# Side-chain replacements in a minibinder for a TcmI family polyketide cyclase

Target, a TcmI family type II polyketide cyclase: MERILVVARMRPSAEAEVAQLFAESDQTELPRLGGAVSRSLFSFHDLYFQLMEVRENAQHTMSQIRRHPEFQRLSERLTEFIEPYDPQTWRSPRDAMAREFYRWEAEPGGSPVHLVDDREGR

Starting binder, 72 residues: SLKMSKEEFQEMLKDPDNRELYESAMKKAEEKKSLRYVIRFLFASFFNMPGLSLAQQDFYRRLYSVVRKKFQ

Predicted complex (target, then binder):
């Protein structure tokens, strides 16, 4: 199971509206197409966090996702609420993704895992 | 820095989905006349695509550069 943590900026007053937008999108086939197993949204002051768990071997159908009306609708509506953590340095989706460098799980075995992402020279 | 060459970017644009994203970004740039809006649109467009390949991420980087130049 891969975990993806996206960090961005959002006004706290937008929480309900953004949650509703994702609730509408998550009732479609979009989460299945992207291999998403769970999504959690967090807010802290003007910061926004999205934690997703994604199946590692899920078949990604990027063309179906991009053409999907609900994806286009979500993207359009999120534009009003969410922006890069630092617009001056954001260049690609990876720039908003936090690096996971430690994980511990109680079951099974409970052994810590240190994860290193080698993309872009680590 | 831009990992994707101009030629590789043009090759990526042969994919209808990449072409549609490019055209949507250009259309929004013309309609909104706001770099901030287009950046927020591009940013929002990946939230349901967590498994983007490195090539697709480099495409976004080049597209972002093209969008910024439109406002210079």
């Amino acid at each position: 199971m891969e975990r993806i943590l996206v960090v961005a900026r959002m006004r706290p007053s937008a929480e309900a509206e953004v949650a509703q937008l994702f609730a509408e999108s998550d009732q479609t086939e979009l989460p299945r197409l992207g291999g998403a197993v769970s999504r959690s949204l967090f807010s802290f002051h003007d910061l926004y966090f999205q934690l997703m768990e994604v199946r590692e071997n899920a078949q990604h159908t990027m063309s179906q996702i991009r053409r999907h009306p609900e994806f286009q609708r979500l993207s359009e509506r999120l534009t009003e609420f969410i922006e890069p953590y630092d617009p001056q340095t954001w260049r690609s989706p990876r720039d908003a993704m936090a690096r996971e460098f430690y994980r511990w799980e109680a079951e099974p075995g409970g052994s810590p895992v240190h994860l290193v992402d080698d993309r872009e020279g680590r | 820095s831009l990992k994707m060459s101009k030629e590789e970017f043009q090759e990526m644009l042969k994919d209808p989905d990449n072409r549609e994203l490019y055209e949507s970004a250009m259309k929004k740039a013309e309609e909104k006349k706001s770099l901030r809006y287009v950046i927020r649109f591009l940013f929002a467009s990946f939230f349901n695509m967590p498994g983007l390949s490195l090539a697709q991420q480099d495409f976004y980087r080049r597209l972002y550069s093209v969008v910024r130049k439109k406002f210079q």

The site is a hydrophobic pocket whose floor includes target Val6, Ala8 and Tyr48. Binder helix 3 reaches into it with Phe43, Phe46 and Phe47. On the rim, binder helix 2 meets target Arg66 and Arg67, while helix 4 follows the target segment from Trp90 to Arg94.

None of these binders has been made or assayed; all structures and outcomes are predictions. Each mutant is built from and compared with the template, the best design so far.

## The rim of the pocket

What does R40Y/Q57L/Y60W/R61D do to the starting binder?

Result: The mutant ranks about the same, and the template stays. Binder Tyr40 lies against target Glu83 without arginine's salt bridge, Leu57 gives up a hydrogen bond to target Arg94, and Trp60 keeps contact with target Pro93. Charge reversal at binder position 61 moves a salt bridge from target Asp95 to Arg94.

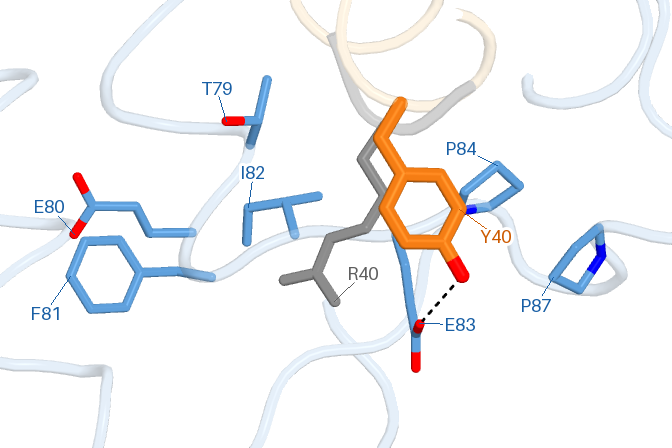
R40Y near target Thr79, Glu83 and Pro84, with the old side chain gray, the new one orange and target residues blue. Throughout, dashed lines are the polar contacts of just the one model drawn; the text goes by what most predictions agree on, which may be fewer bonds.

How does L21T fare?

Result: Predicted binding is essentially unchanged. Binder Leu21, in helix 2, only grazes target Arg66. The threonine hydrogen-bonds to it, but an exposed bond may offer little over one to water.

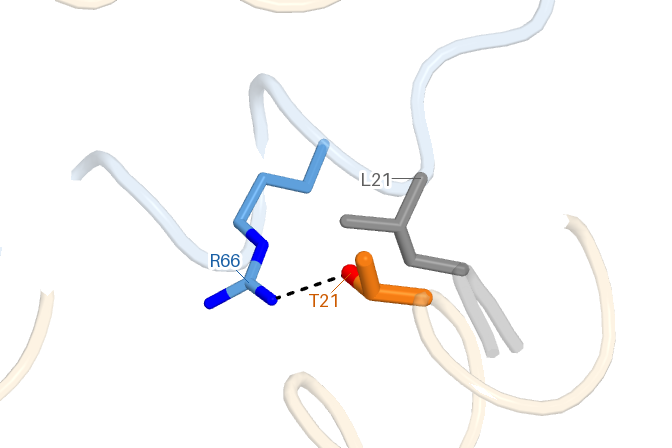
L21T beside target Arg66.

What follows from L54V/R68K?

Result: The mutant is level with the template. Neither new side chain in binder helix 4 holds a steady target contact, and the old ones offer only Leu54's brush with target Arg94.

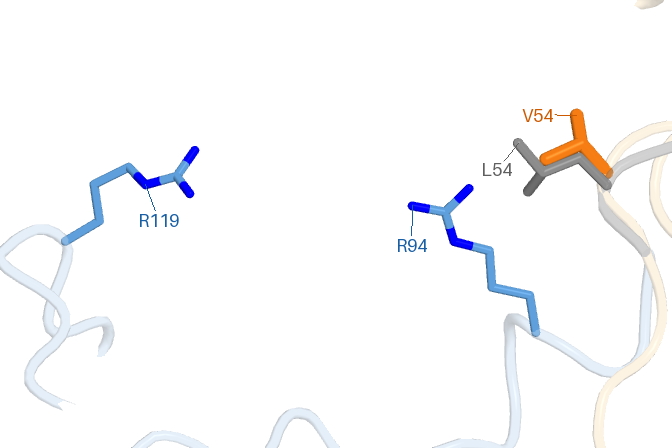
L54V with target Arg94 and Arg119.

How does R40M/L52E/L54I/Q57F compare?

Result: It ranks about the same, so the starting binder remains the template. Binder Met40 forfeits the salt bridge to target Glu83, while Glu52, in the binder's loop, forms one with target Arg66. Binder Phe57 trades a hydrogen bond for contact with target Pro93 and Met97. Gains and losses may cancel.

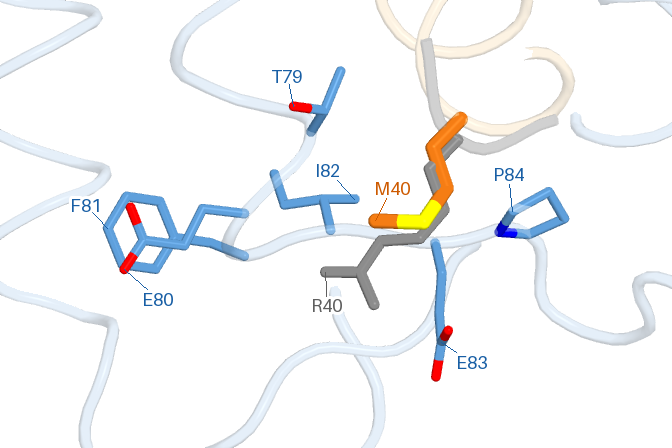
R40M near target Thr79, Glu83 and Pro84.

## The pocket wall and the Trp90 loop

What is the effect of A44H/Y64T?

Result: Predicted binding is far stronger, and this mutant becomes the template. Binder Ala44 touches target Ser75 and Leu78; the larger histidine also reaches Thr79 and Ile82, hydrogen-bonding to the latter's backbone. In binder helix 4, Thr64 bonds to the backbone of target Arg91, where tyrosine bonds to that of Pro87. This mutant alone cannot divide the credit.

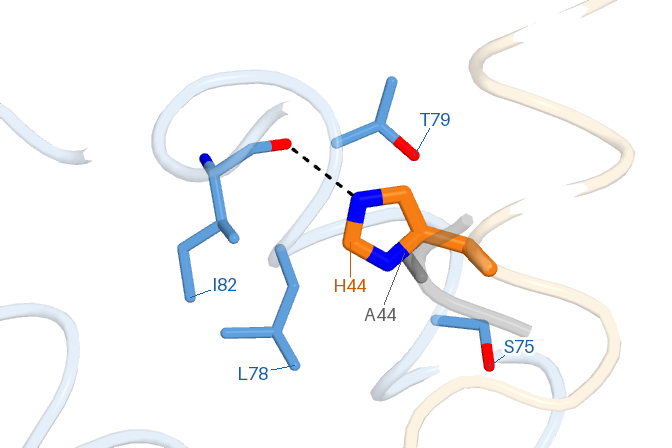
A44H among target Ser75, Leu78, Thr79 and Ile82.

Where does N18Y/F43W/L54D/R68Q rank?

Result: It ranks worse. Binder Trp43 gains target Ile82 but loses Ala96. Binder Gln68 bonds to target Arg91 in place of the bonds Arg68 now makes to the target backbone at Pro87, Gln88 and Trp90. Binder Tyr18 meets target Met62, and Asp54 pairs with target Arg94. No single cause is isolated.

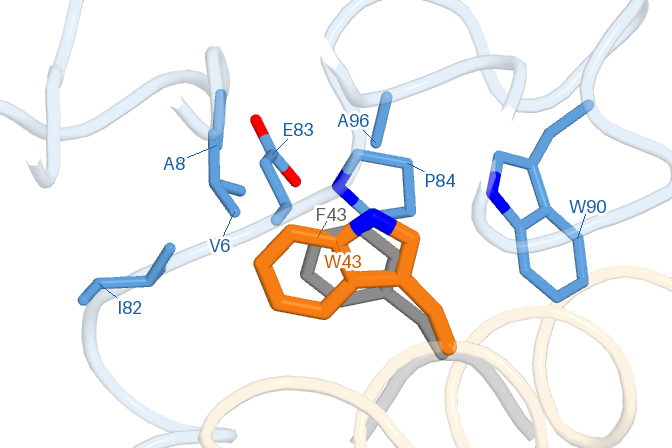
F43W with target Ala8, Ile82, Pro84, Trp90 and Ala96.

What happens with T64Y?

Result: The mutant is far inferior by the score. Binder Tyr64 still touches target Arg91 but lacks threonine's bond to its backbone and contact with Trp90. Binder Arg68 also loses bonds to that loop. With His44 present, the smaller threonine apparently seats helix 4 better.

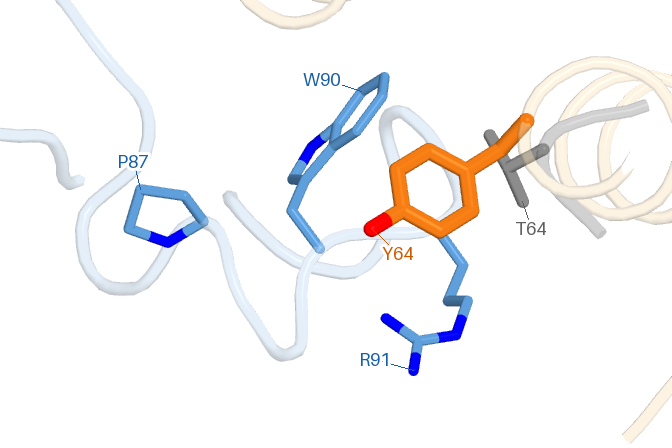
T64Y beside target Pro87, Trp90 and Arg91.

## Around target Arg91, Arg94 and Glu83

What does L54E do?

Result: This replacement is predicted to strengthen binding and joins the template. Binder Leu54 hardly reaches the target, whereas glutamate forms a salt bridge with target Arg94. Binder Arg61 meanwhile exchanges its bridge to target Asp95 for a hydrogen bond to Ser92. Charge pairing is the likely benefit; the other replacements accompanying Asp54 earlier may mask a similar effect.

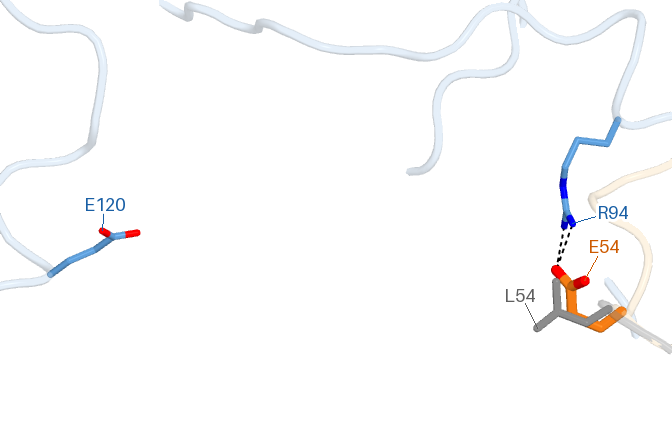
L54E with target Arg94 and Glu120.

How does L21D/R40Y/F46V/E54Y fare?

Result: Predicted binding is far weaker. Binder Asp21 pairs with target Arg66 and Arg67, but salt bridges vanish from binder positions 36 and 40 to target Glu83, and from 54 to target Arg94. Binder Val46 keeps phenylalanine's partners with less bulk, and Phe43 loses target Ala8 and Ala96. Lost charge pairs and poorer pocket filling could both contribute.

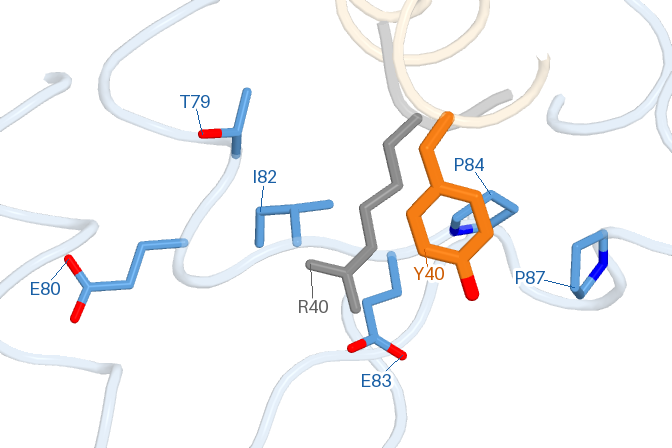
R40Y near target Glu83, Pro84 and Pro87.

What comes of R68N?

Result: It ranks worse. Binder Arg68 rests against target Arg91, despite their like charges, and bonds to the target backbone at Pro87 and Trp90. Asparagine seems too short, only skimming Arg91.

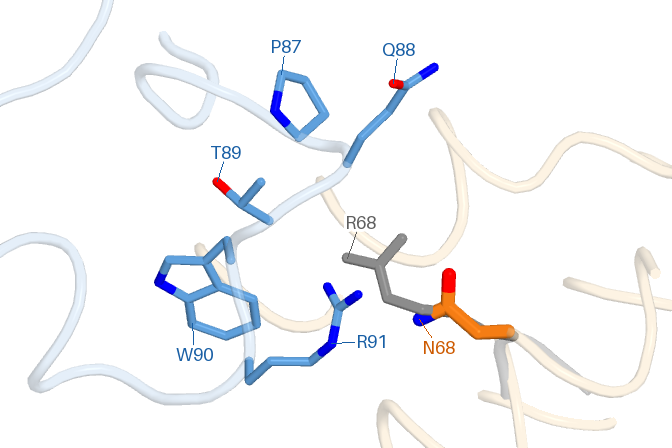
R68N beside the target loop from Pro87 to Arg91.

What does Q57F do by itself?

Result: It is predicted to weaken binding. Binder Phe57 gains target Met97 but cannot make glutamine's side-chain hydrogen bonds to target Ser92 and the Arg94 backbone. Binder Arg61 loses its Ser92 bond too. This polar network may matter chiefly in this template, since earlier combinations containing Leu57 or Phe57 are neutral.

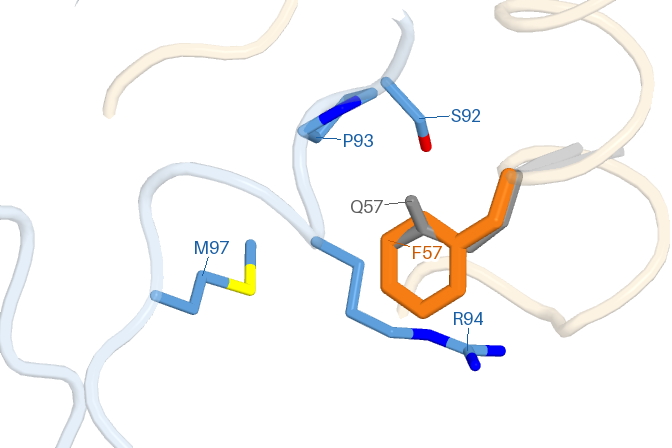
Q57F with target Ser92, Pro93, Arg94 and Met97.

How does R68I compare?

Result: The two are equivalent by the score, and the template keeps Arg68. Like asparagine, binder Ile68 lacks the backbone bonds, yet it stays against target Arg91 without charge repulsion. That contact may matter more than the bonds, although Gln68 also keeps it in a lower-ranked mutant with other replacements.

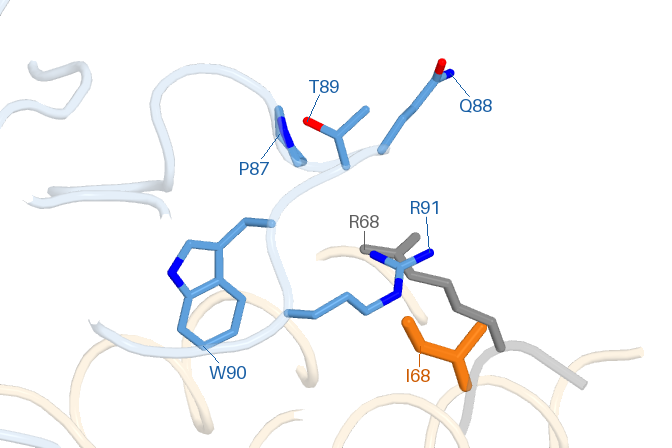
R68I beside the target loop from Pro87 to Arg91.

## The pocket floor and its edges

What is the effect of F43L/H44A/F47L/T64Y?

Result: The mutant is superior by the score and becomes the template. Binder Leu47 keeps target Tyr48, exchanges Leu78 for Val6 and Ile82, and hydrogen-bonds through its backbone to target Arg39 and Gln50. Binder Leu43 leaves target Ala8, Trp90 and Ala96 and lies against Glu83 and Pro84. Binder positions 44 and 64 revert, giving up their hydrogen bonds.

Because T64Y alone ranks far worse, its effect evidently depends on context. The smaller leucines may let helix 3 settle differently, but neither is tried separately.

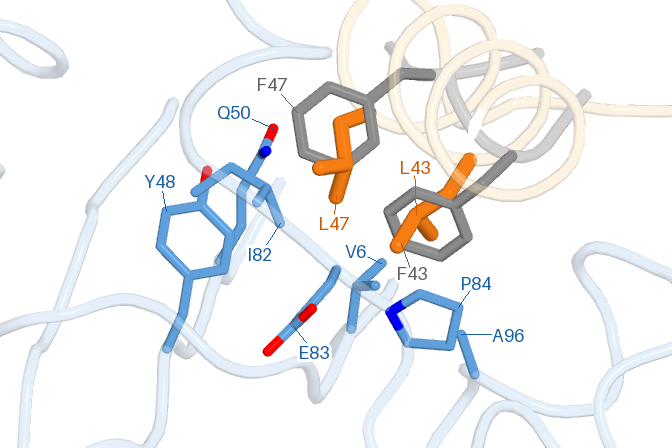
F47L and F43L with target Val6, Tyr48, Gln50, Ile82, Glu83 and Pro84.

Where does R40K/F46I/N48Y/R61G rank?

Result: It ranks worse than the template. Binder Tyr48 reaches well beyond asparagine, to target Phe22, Asp26 and Leu30, and Lys40 pairs with target Glu83. However, binder Ile46 loses phenylalanine's hold on target Val6 and Met97, and Gly61 scarcely meets target Ser92. Those losses may dominate, or the tyrosine may crowd the pocket.

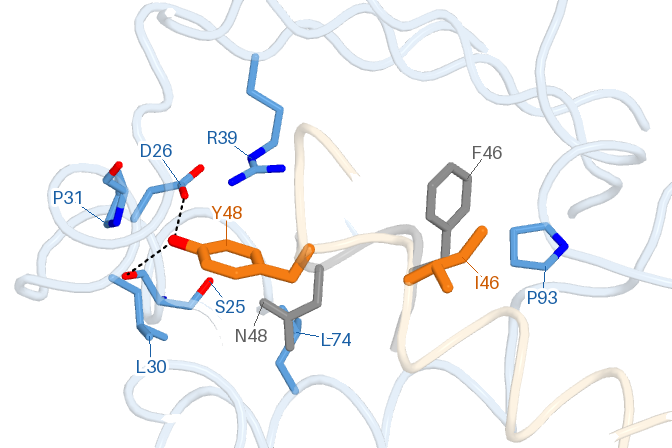
N48Y and F46I with target Ser25, Asp26, Leu30, Arg39 and Pro93.

## The flanking helices and helix 3

What follows from E20F?

Result: Predicted binding hardly moves. Binder Phe20 lies along target Arg66 and Arg67 as glutamate does, and touches Gln72 without the hydrogen bond, which therefore looks dispensable.

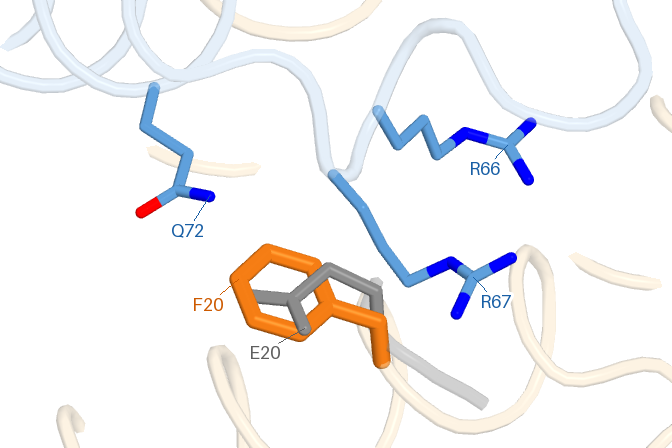
E20F beside target Arg66, Arg67 and Gln72.

How does Y37T/Y64V fare?

Result: It ranks alongside the template and is not carried forward. Binder Thr37 nearly loses tyrosine's contact with target Thr79, while Val64 retains target Trp90 and Arg91. Binder Leu43 gains target Ile82 and Trp90, perhaps in compensation.

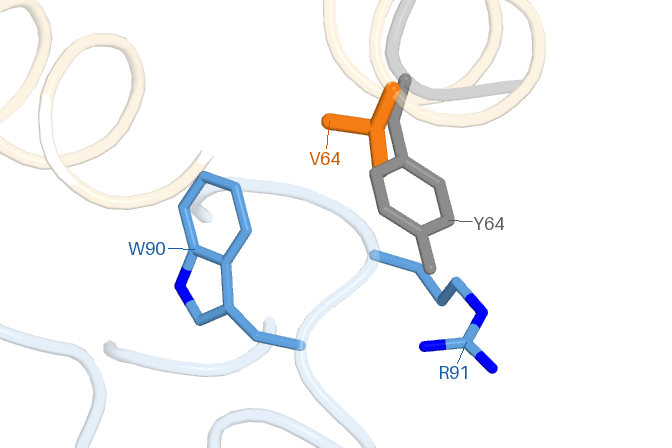
Y64V with target Trp90 and Arg91.

What happens with Y60S?

Result: Predicted binding is weaker. Both side chains at binder position 60 touch target Pro93, so their contacts do not explain the drop. Serine may simply bury less surface.

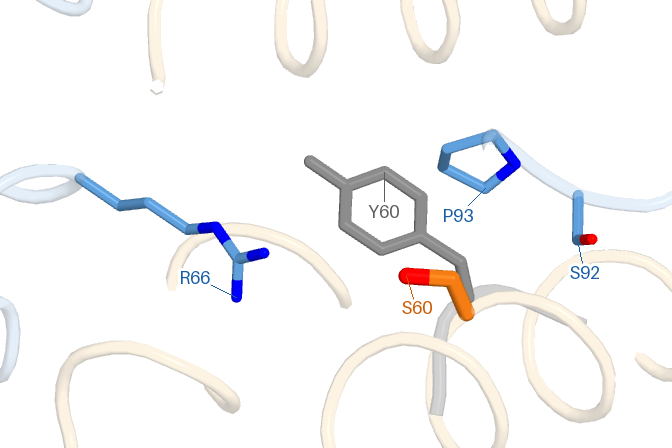
Y60S near target Arg66, Ser92 and Pro93.

What does N18D/A44V/S45R/L47F do?

Result: The mutant ranks far worse. Binder Phe47 adds target Phe22 but loses the backbone bond to target Gln50, while Val44 extends to target Thr79 and Ile82. Binder Arg45 stays against target Phe71, and Asp18 pairs with target Arg66, but binder Asp17 lets go of target Gln64 and Ile65. The combined bulk on helix 3 may shift the binder.

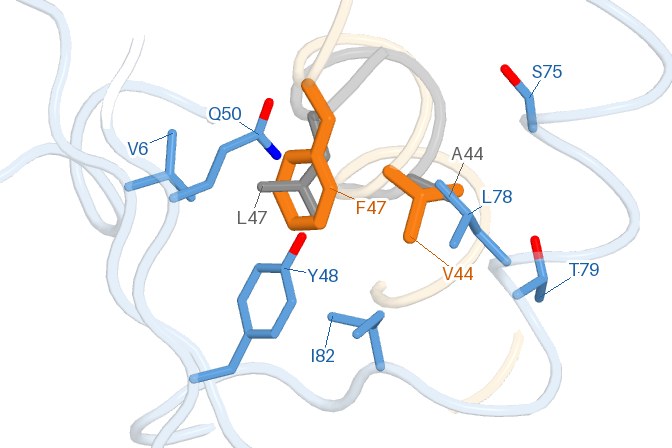
L47F and A44V with target Val6, Tyr48, Gln50, Leu78 and Ile82.

## The whole interface

The best design overall carries F43L/F47L/L54E. It ranks far better than the starting binder, and its interface is modelled with confidence.

Final binder: SLKMSKEEFQEMLKDPDNRELYESAMKKAEEKKSLRYVIRFLLASFLNMPGLSEAQQDFYRRLYSVVRKKFQ

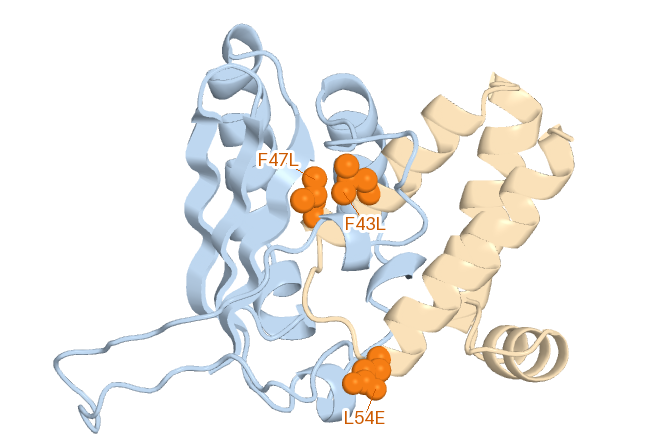
The final complex, with the target pale blue, the binder pale orange and side chains that differ from the start as orange spheres.

The predictions favor a hydrophobic helix 3 of moderate bulk: leucines at binder positions 43 and 47 with alanine at 44, and Phe46 spanning target Val6, Pro93 and Met97. With phenylalanines at 43 and 47, they prefer His44 together with Thr64, so these positions are best judged as a set.

On the rim, they favor binder Glu54 opposite target Arg94, hydrogen-bonding Gln57 and an aromatic residue at position 60. Binder Asp17 and Arg36 supply further salt bridges, to target Arg66 and Glu83, though neither is varied here. Binder positions 20 and 21 appear more tolerant.

The predictions disfavor Ser60, and in the His44 template Phe57 and Asn68. Combinations that shrink Phe46, or enlarge binder positions 44, 45 and 47 together, also rank lower, even when they add new contacts.